Residue replacements in a minibinder against Veg protein

The target is the Veg protein of Bacillota.

Target sequence: MGESRNVLAAIRRDLENYVGKRVRIRANKGRRRIVEREGTLEKTYPNLFVIKLDEEYQNRRLSYTYADLLTAMVEVSVYNGKERKKLNYSASSAS

Starting minibinder sequence: SREEAERFLERMYREEGMSPVEAAFYNARYGPDVDFEPAILDLMSEEEQIELGEAQLEAALAAQ

In silico complex, binder last:
């Protein structure tokens, strides 16, 4: 259905505002395994976004899908100076 | 290993004629800790990437 592509496009549109900004990614790998990464939001694609990790990770790039955001498997936070704002894309919202 | 995963994905997409949906499942299997080569996406049209996103969402919802 076109509904899925509209939801994904809306997430991409919102994330595009943060390209170039520093972000924190929190990924839930199951069984209470939490992986956290920090880097820069480098680019958005129709289905996923790409983070470039800090120099200490030899400029590695990671990707995360918008489906991961919708299902809360991955959470994105954006830094604005000293403040960090979590971006809420989870479909579990009661809204 | 990372190197093996990257070469495997490139071969499966280019040489094996893997559909965008199949490539999406292999990319998702390696998860967020696998180095990502952006050039793989440059091989896909925008419509193919949109279709991949729909397939990725369907798979993620089915796993809940």
């Amino acid at each position: 259905m076109g509904e899925s592509r509209n939801v994904l496009a809306a997430i991409r549109r919102d994330l595009e505002n943060y390209v170039g900004k520093r972000v924190r990614i929190r990924a839930n790998k199951g069984r209470r395994r939490i992986v956290e990464r920090e880097g820069t939001l480098e680019k958005t694609y129709p289905n996923l976004f790409v983070i470039k990790l800090d120099e200490e990770y030899q400029n590695r790039r990671l990707s995360y899908t918008y489906a991961d955001l919708l299902t809360a498997m991955v959470e994105v936070s954006v830094y604005n100076g000293k403040e960090r704002k979590k971006l809420n894309y989870s479909a579990s919202s009661a809204s | 290993s990372r190197e093996e995963a990257e070469r495997f994905l490139e071969r499966m997409y280019r040489e094996e004629g893997m559909s965008p949906v199949e490539a999406a499942f292999y990319n998702a299997r390696y998860g967020p800790d696998v180095d990502f080569e952006p050039a793989i996406l440059d091989l896909m049209s925008e419509e193919e990437q949109i279709e991949l996103g729909e397939a990725q969402l369907e798979a993620a919802l089915a796993a809940q």

All structures and outcomes described here are computed predictions that have not been verified by measurement.

(1) The first design carries p.Glu37Tyr in binder helix 3, where the glutamate has no stable contact with the target. Benchmarked against the starting sequence, it ranks higher for predicted binding and becomes the current lead. The tyrosine finds no stable partner either, so the contacts do not explain the gain.

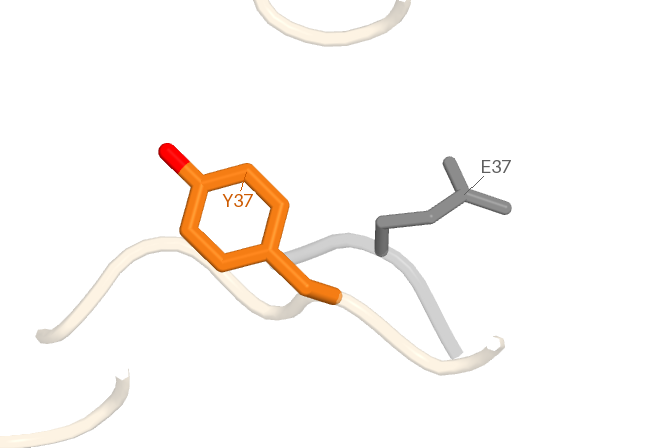
The p.Glu37Tyr site, with the old side chain gray and the new one orange; target residues, blue in close-ups, are too distant to appear. In every panel, a dashed line is a polar contact in that particular model; only those that persist from model to model count as bonds in the text.

(2) In p.Pro32Val + p.Ile50Gln, the original loop proline grazes target Ala27, Lys29 and Tyr64, while the helix 4 isoleucine rests against target Arg5 and Pro46. Predicted binding worsens, and the pair is dropped. Val32 has no lasting contact and Gln50 keeps only target Arg5; either loss could be responsible.

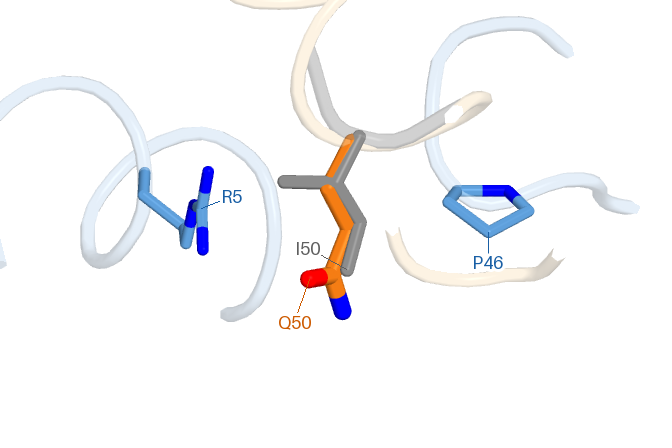
The p.Ile50Gln site with target Arg5 and Pro46.

(3) The replacement p.Glu47Ile removes a helix 4 glutamate that forms a salt bridge with target Arg5. The modelled interface is likely far worse than the current lead's. The binder can no longer be placed reliably, suggesting that this charge pair helps anchor it.

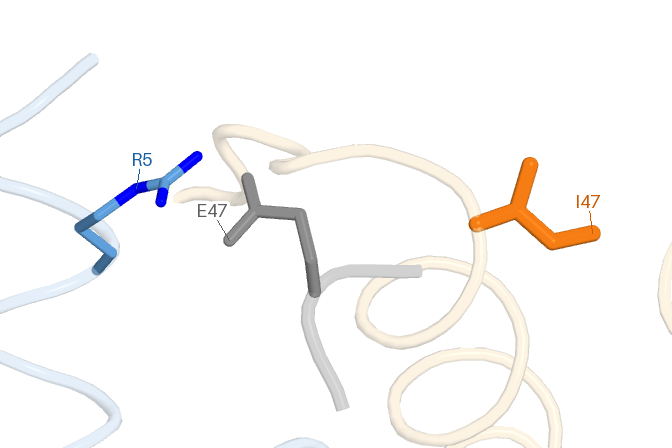
The p.Glu47Ile variant laid onto the earlier pose, with target Arg5.

(4) In helix 4, p.Gln49Glu alters a glutamine lying against target Pro46. Compared with the current lead, the design ranks far lower for predicted binding. No dependable binding mode emerges. The two side chains are similar in shape, so the added charge is the probable cause.

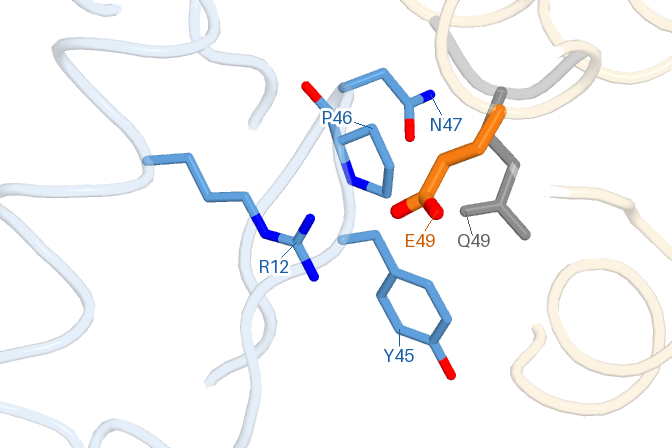
The p.Gln49Glu variant laid onto the earlier pose, with target Arg12, Tyr45, Pro46 and Asn47.

(5) Next is p.Leu52Ile, at a helix 4 leucine that just reaches target Asn47. Computed binding weakens, and leucine stays. Ile52 keeps the marginal contact, while binder Arg29 gains a salt bridge to target Asp68 and binder Asp35 settles against target Arg60. These contacts do not explain the decline, although a β-branched residue may suit the helix less well.

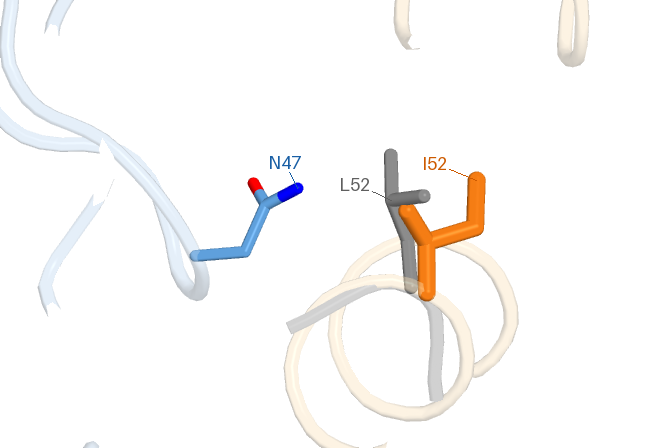
The p.Leu52Ile site with target Asn47.

(6) The replacement p.Pro38Leu changes a helix 3 proline that brushes target Tyr45. The predicted interface is likely far better than the current lead's, and the replacement is carried forward. Leu38 nestles against target Tyr45 and Val50. Binder Val34 now meets target Arg61 and Leu62, and binder Asp35 forms a salt bridge with that arginine. Leucine probably covers this hydrophobic patch more fully, and removing proline may also help the helix settle.

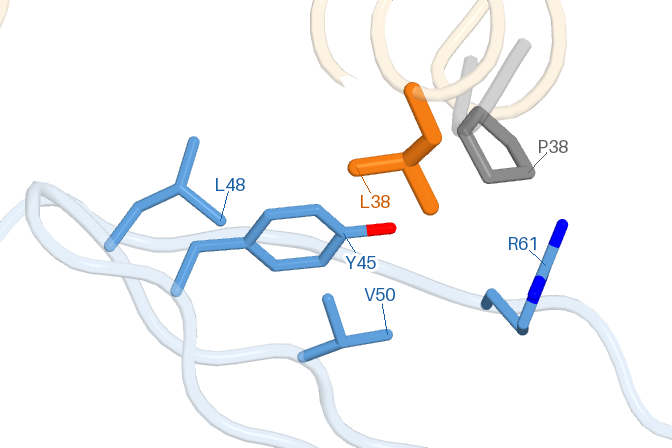
The p.Pro38Leu site with target Tyr45, Leu48, Val50 and Arg61.

(7) In helix 4, p.Ala60Lys replaces an alanine in faint contact with target Ala67 and Thr71. Against the current lead, the design ranks lower for predicted binding. Lys60 lies against target Ala67 and Asp68 and forms a salt bridge with the latter, but binder Gln64 loses target Thr71. The longer side chain may disturb the binder's end by more than the charge pair repays.

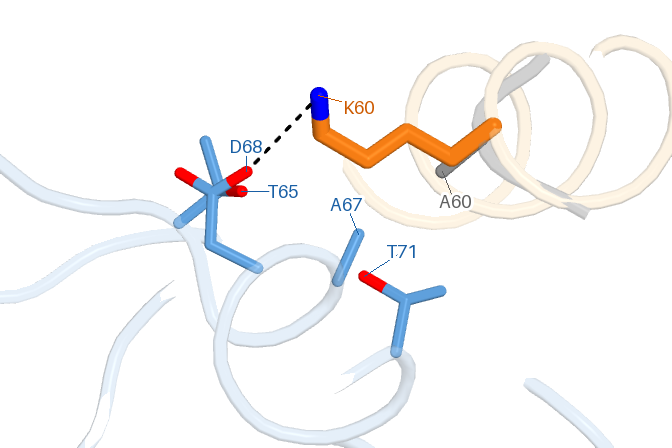
The p.Ala60Lys site with target Thr65, Ala67, Asp68 and Thr71.

(8) In p.Asp42Tyr + p.Gln64Asn, the original helix 3 aspartate leans on and hydrogen-bonds to target Tyr45, while the terminal glutamine rests on target Thr71. Predicted binding worsens sharply. The binder's position becomes uncertain, and this design alone cannot apportion the loss between the replacements.

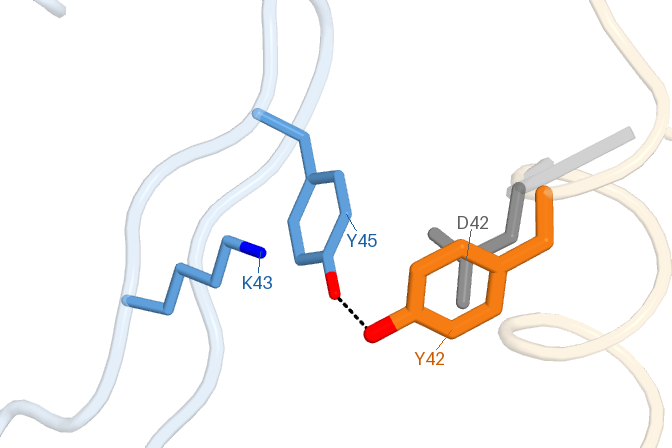
The p.Asp42Tyr site with target Lys43 and Tyr45.

(9) The replacement p.Tyr13Gly removes a helix 1 ring that has no persistent target contact. The modelled interface is likely about equal to that of the current lead, which is retained. Gly13 also makes no lasting contact, consistent with a position outside the interface.

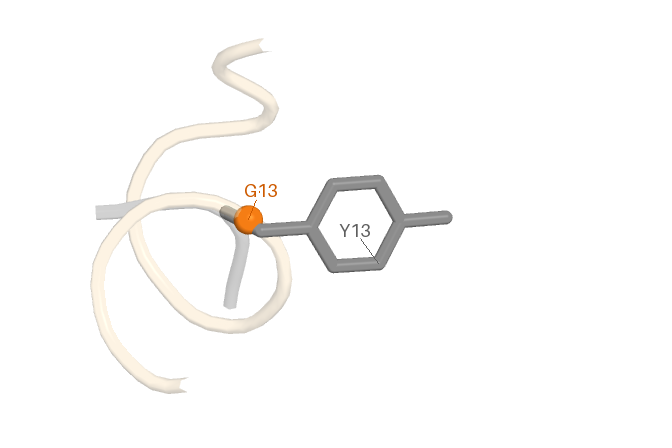
The p.Tyr13Gly site, with no target residue near enough to draw.

(10) In helix 4, p.Gln56Glu changes a glutamine hydrogen-bonded to target Asn47. Benchmarked against the current lead, the design ranks about equally for predicted binding and is not adopted. Glu56 keeps the bond and also packs against that asparagine, suggesting that either an amide or a carboxylate serves here.

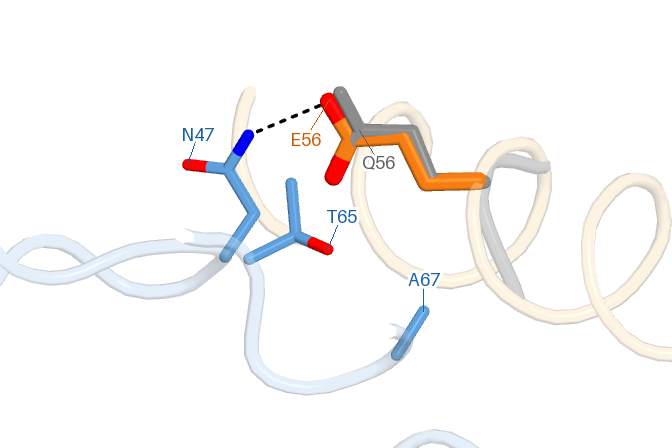
The p.Gln56Glu site with target Asn47, Thr65 and Ala67.

(11) Here p.Asp42Tyr stands alone, replacing the aspartate that touches and hydrogen-bonds to target Tyr45. Modelled binding worsens. Tyr42 holds no stable contact, a loss that probably outweighs new packing between binder Leu52 and target Asn47. The steeper fall in design 8 suggests that p.Gln64Asn adds to the harm there.

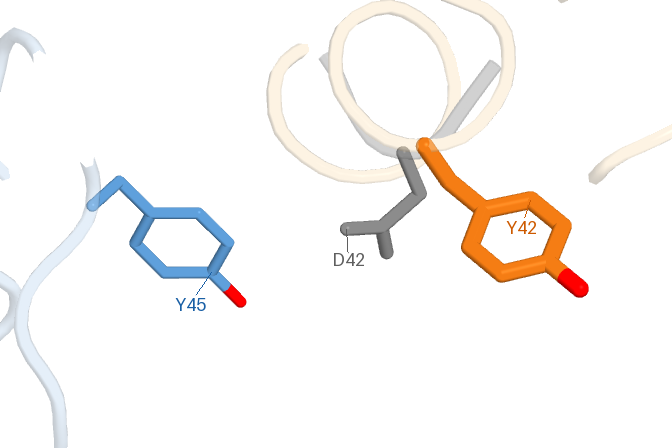
The p.Asp42Tyr site with target Tyr45.

(12) The pair p.Gly31Asn + p.Gln56Glu alters a loop glycine with no regular target partner and the glutamine bonded to target Asn47. The computed interface is likely better than the current lead's, and both replacements are kept. Glu56 retains the hydrogen bond and lies against target Asn47 and Thr65, while Asn31 gains no stable contact. Since p.Gln56Glu alone is about neutral, the gain seems to require Asn31, by itself or in combination, perhaps through an effect on loop shape.

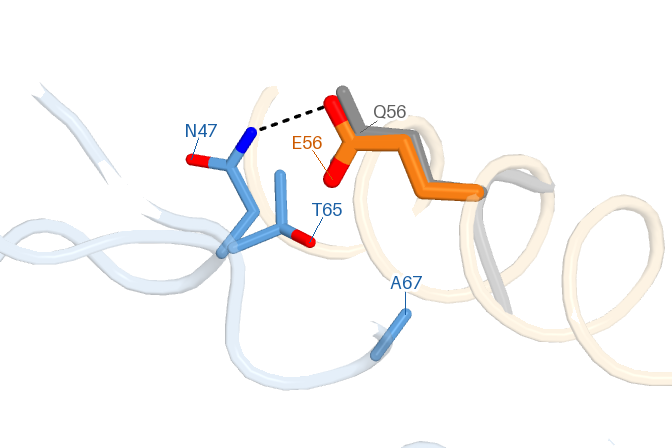
The p.Gln56Glu site in the paired design, with target Asn47, Thr65 and Ala67.

(13) With p.Glu47Gly, helix 4 gives up a side chain salt-bridged to target Arg5. Set against the current lead, the design ranks far lower for predicted binding. As with isoleucine, no reliable placement results. The missing carboxylate is the likely common cause, though glycine may also loosen the helix.

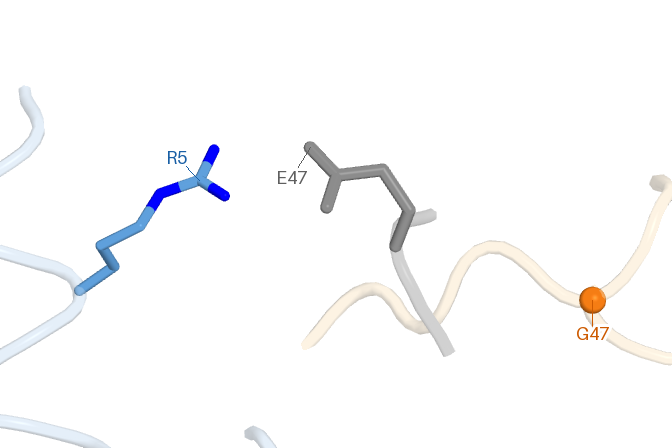
The p.Glu47Gly variant laid onto the earlier pose, with target Arg5.

(14) The next replacement is p.Glu51Arg, at a helix 4 glutamate that only skims target Arg5. Predicted binding holds, and the current lead is unchanged. Arg51 brings a like charge near that arginine, apparently at little cost, perhaps because the position is peripheral.

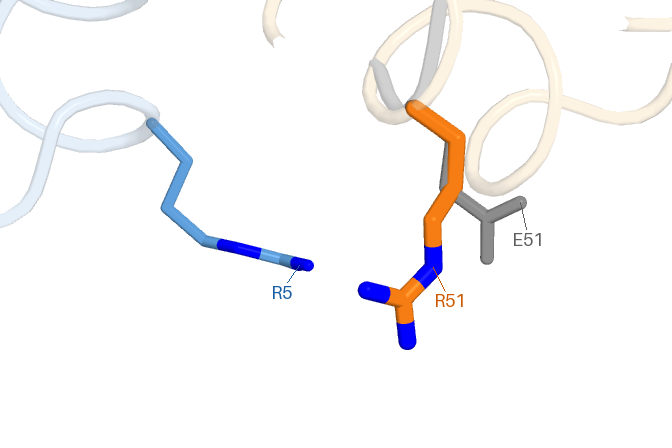
The p.Glu51Arg site with target Arg5.

(15) In helix 2, p.Tyr26Phe removes the hydroxyl from a tyrosine without sustained target contact. The modelled interface is likely on a par with that of the current lead, which stays. Phe26 is similarly unengaged, so the hydroxyl appears dispensable.

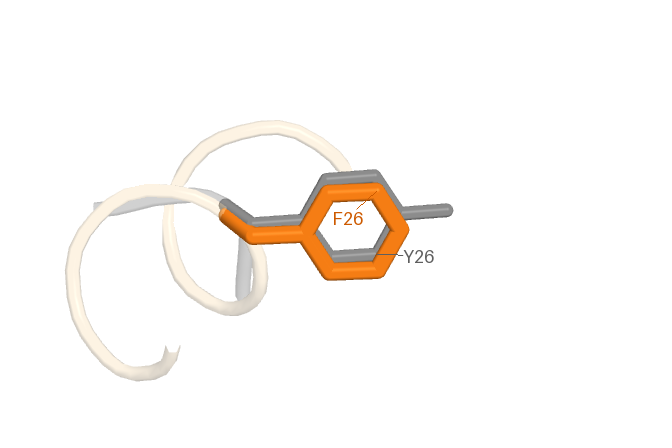
The p.Tyr26Phe site, with no target residue near enough to draw.

(16) The replacement p.Asp42Asn neutralizes the aspartate that rests on and hydrogen-bonds to target Tyr45. Compared with the current lead, the design ranks about equally for predicted binding and is not carried forward. Asn42 preserves both interactions. Together with the tyrosine result, this suggests that compact shape and hydrogen bonding matter more here than charge.

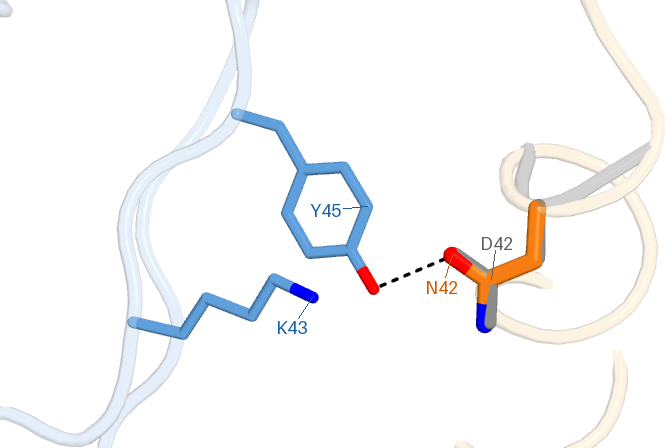
The p.Asp42Asn site with target Lys43 and Tyr45.

(17) Next, p.Gly53Tyr puts a ring at a helix 4 glycine that lightly contacts target Leu8 and Asn47. Computed binding worsens greatly. Tyr53 presses against target Leu8, Asn47, Thr65 and Ala67 and hydrogen-bonds to that alanine's backbone. Binder Glu46 gains target Pro46, but binder Gln64 loses target Thr71. Despite the added contacts, the bulk probably keeps the helix from seating closely.

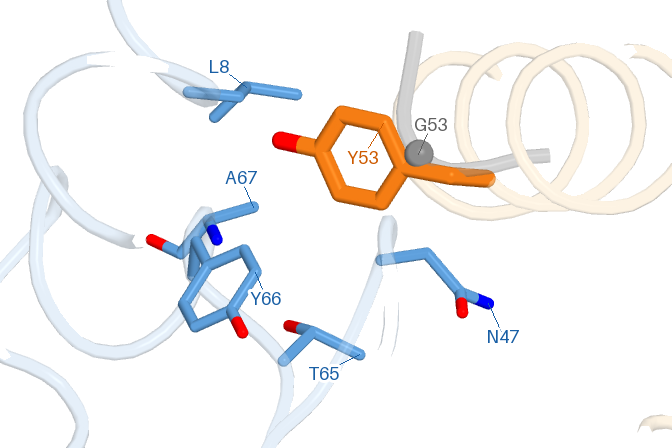
The p.Gly53Tyr site with target Leu8, Asn47, Thr65, Tyr66 and Ala67.

(18) The pair p.Asp35Trp + p.Asp42Ile replaces two helix 3 aspartates, the first salt-bridged to target Arg61 and the second hydrogen-bonded to target Tyr45. The predicted interface is likely far worse than the current lead's. No trustworthy arrangement of the complex is found. Neither hydrophobic residue can reproduce the original polar interaction, which may explain the loss, but their separate effects are unknown.

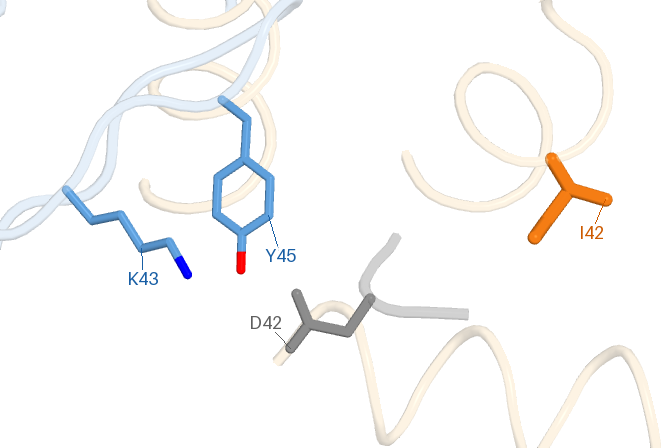
The p.Asp42Ile site, with the variant laid onto the earlier pose beside target Lys43 and Tyr45.

(19) In p.Gly53Asn + p.Gln64Lys, the original glycine grazes target Leu8 and Asn47, and the glutamine rests on target Thr71. Benchmarked against the current lead, the design ranks far lower for predicted binding. Asn53 meets target Leu8 and Asn47 and hydrogen-bonds to the backbone of target Pro46, while Lys64 bonds to that of target Thr71. Binder Glu46 gains a salt bridge to target Arg12 and contact with target Pro46, and binder Leu57 reaches target Leu8. However, binder Asp42 loses its hydrogen bond to target Tyr45, and binder Ile50 and Glu54 stop packing against target Pro46 and Arg5, respectively. Crowding at position 53 would fit design 17, but Lys64 may contribute.

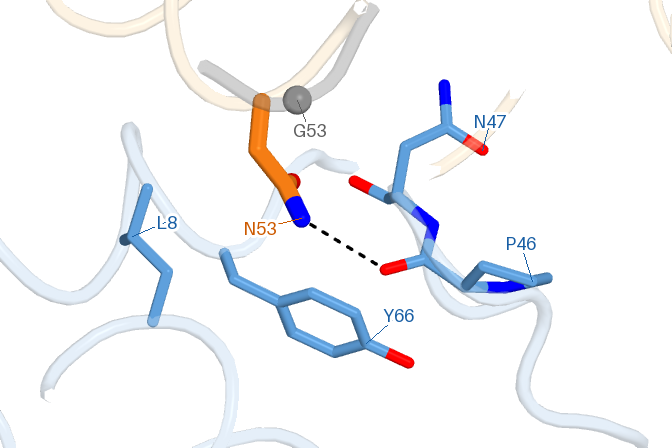
The p.Gly53Asn site with target Leu8, Pro46, Asn47 and Tyr66.

The best design overall is design 12, which carries p.Gly31Asn + p.Glu37Tyr + p.Pro38Leu + p.Gln56Glu. It ranks far above the start for predicted binding, and its interface is modelled with confidence.

Final minibinder sequence: SREEAERFLERMYREEGMSPVEAAFYNARYNPDVDFYLAILDLMSEEEQIELGEAELEAALAAQ

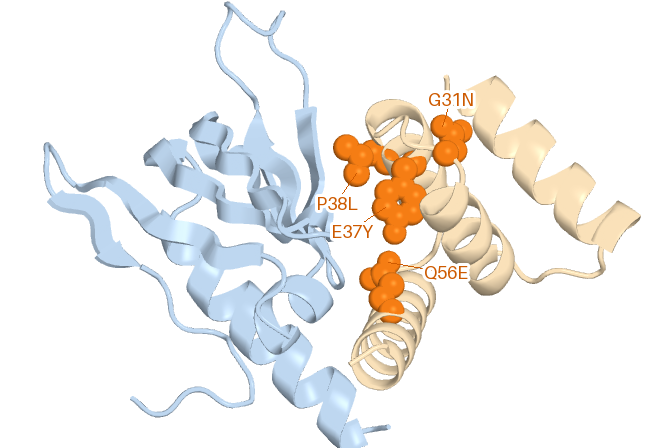
The final complex, with the target pale blue, the binder pale orange and the side chains that differ from the start as orange spheres.

The predictions favor a binder that engages this target through helices 3 and 4. On helix 3, hydrophobic side chains at Leu38 and Leu41, joined in the final model by Tyr37, cover target Tyr45, Leu48 and Val50; leucine in place of proline at 38 gives the largest predicted gain. Binder Val34 and the acidic Asp35 engage target Arg61, and position 42 suits a short hydrogen-bonding residue, aspartate or asparagine, facing target Tyr45.

On helix 4, the predictions favor an acid at 47 for target Arg5, which also pairs with binder Glu54. Neutral Gln49 and hydrophobic Ile50 lie against target Pro46, and glycine is preferred at 53. Glutamine or glutamate at 56 bonds to target Asn47, with glutamate accompanied by loop Asn31 in the best design. Binder Leu57 covers target Ala67 and Leu70, and the terminal Gln64 rests on target Thr71. The models argue against removing the acid at 47, adding one at 49, placing isoleucine at 52 or lysine at 60, and adding bulk at 42 or 53, even where new contacts appear.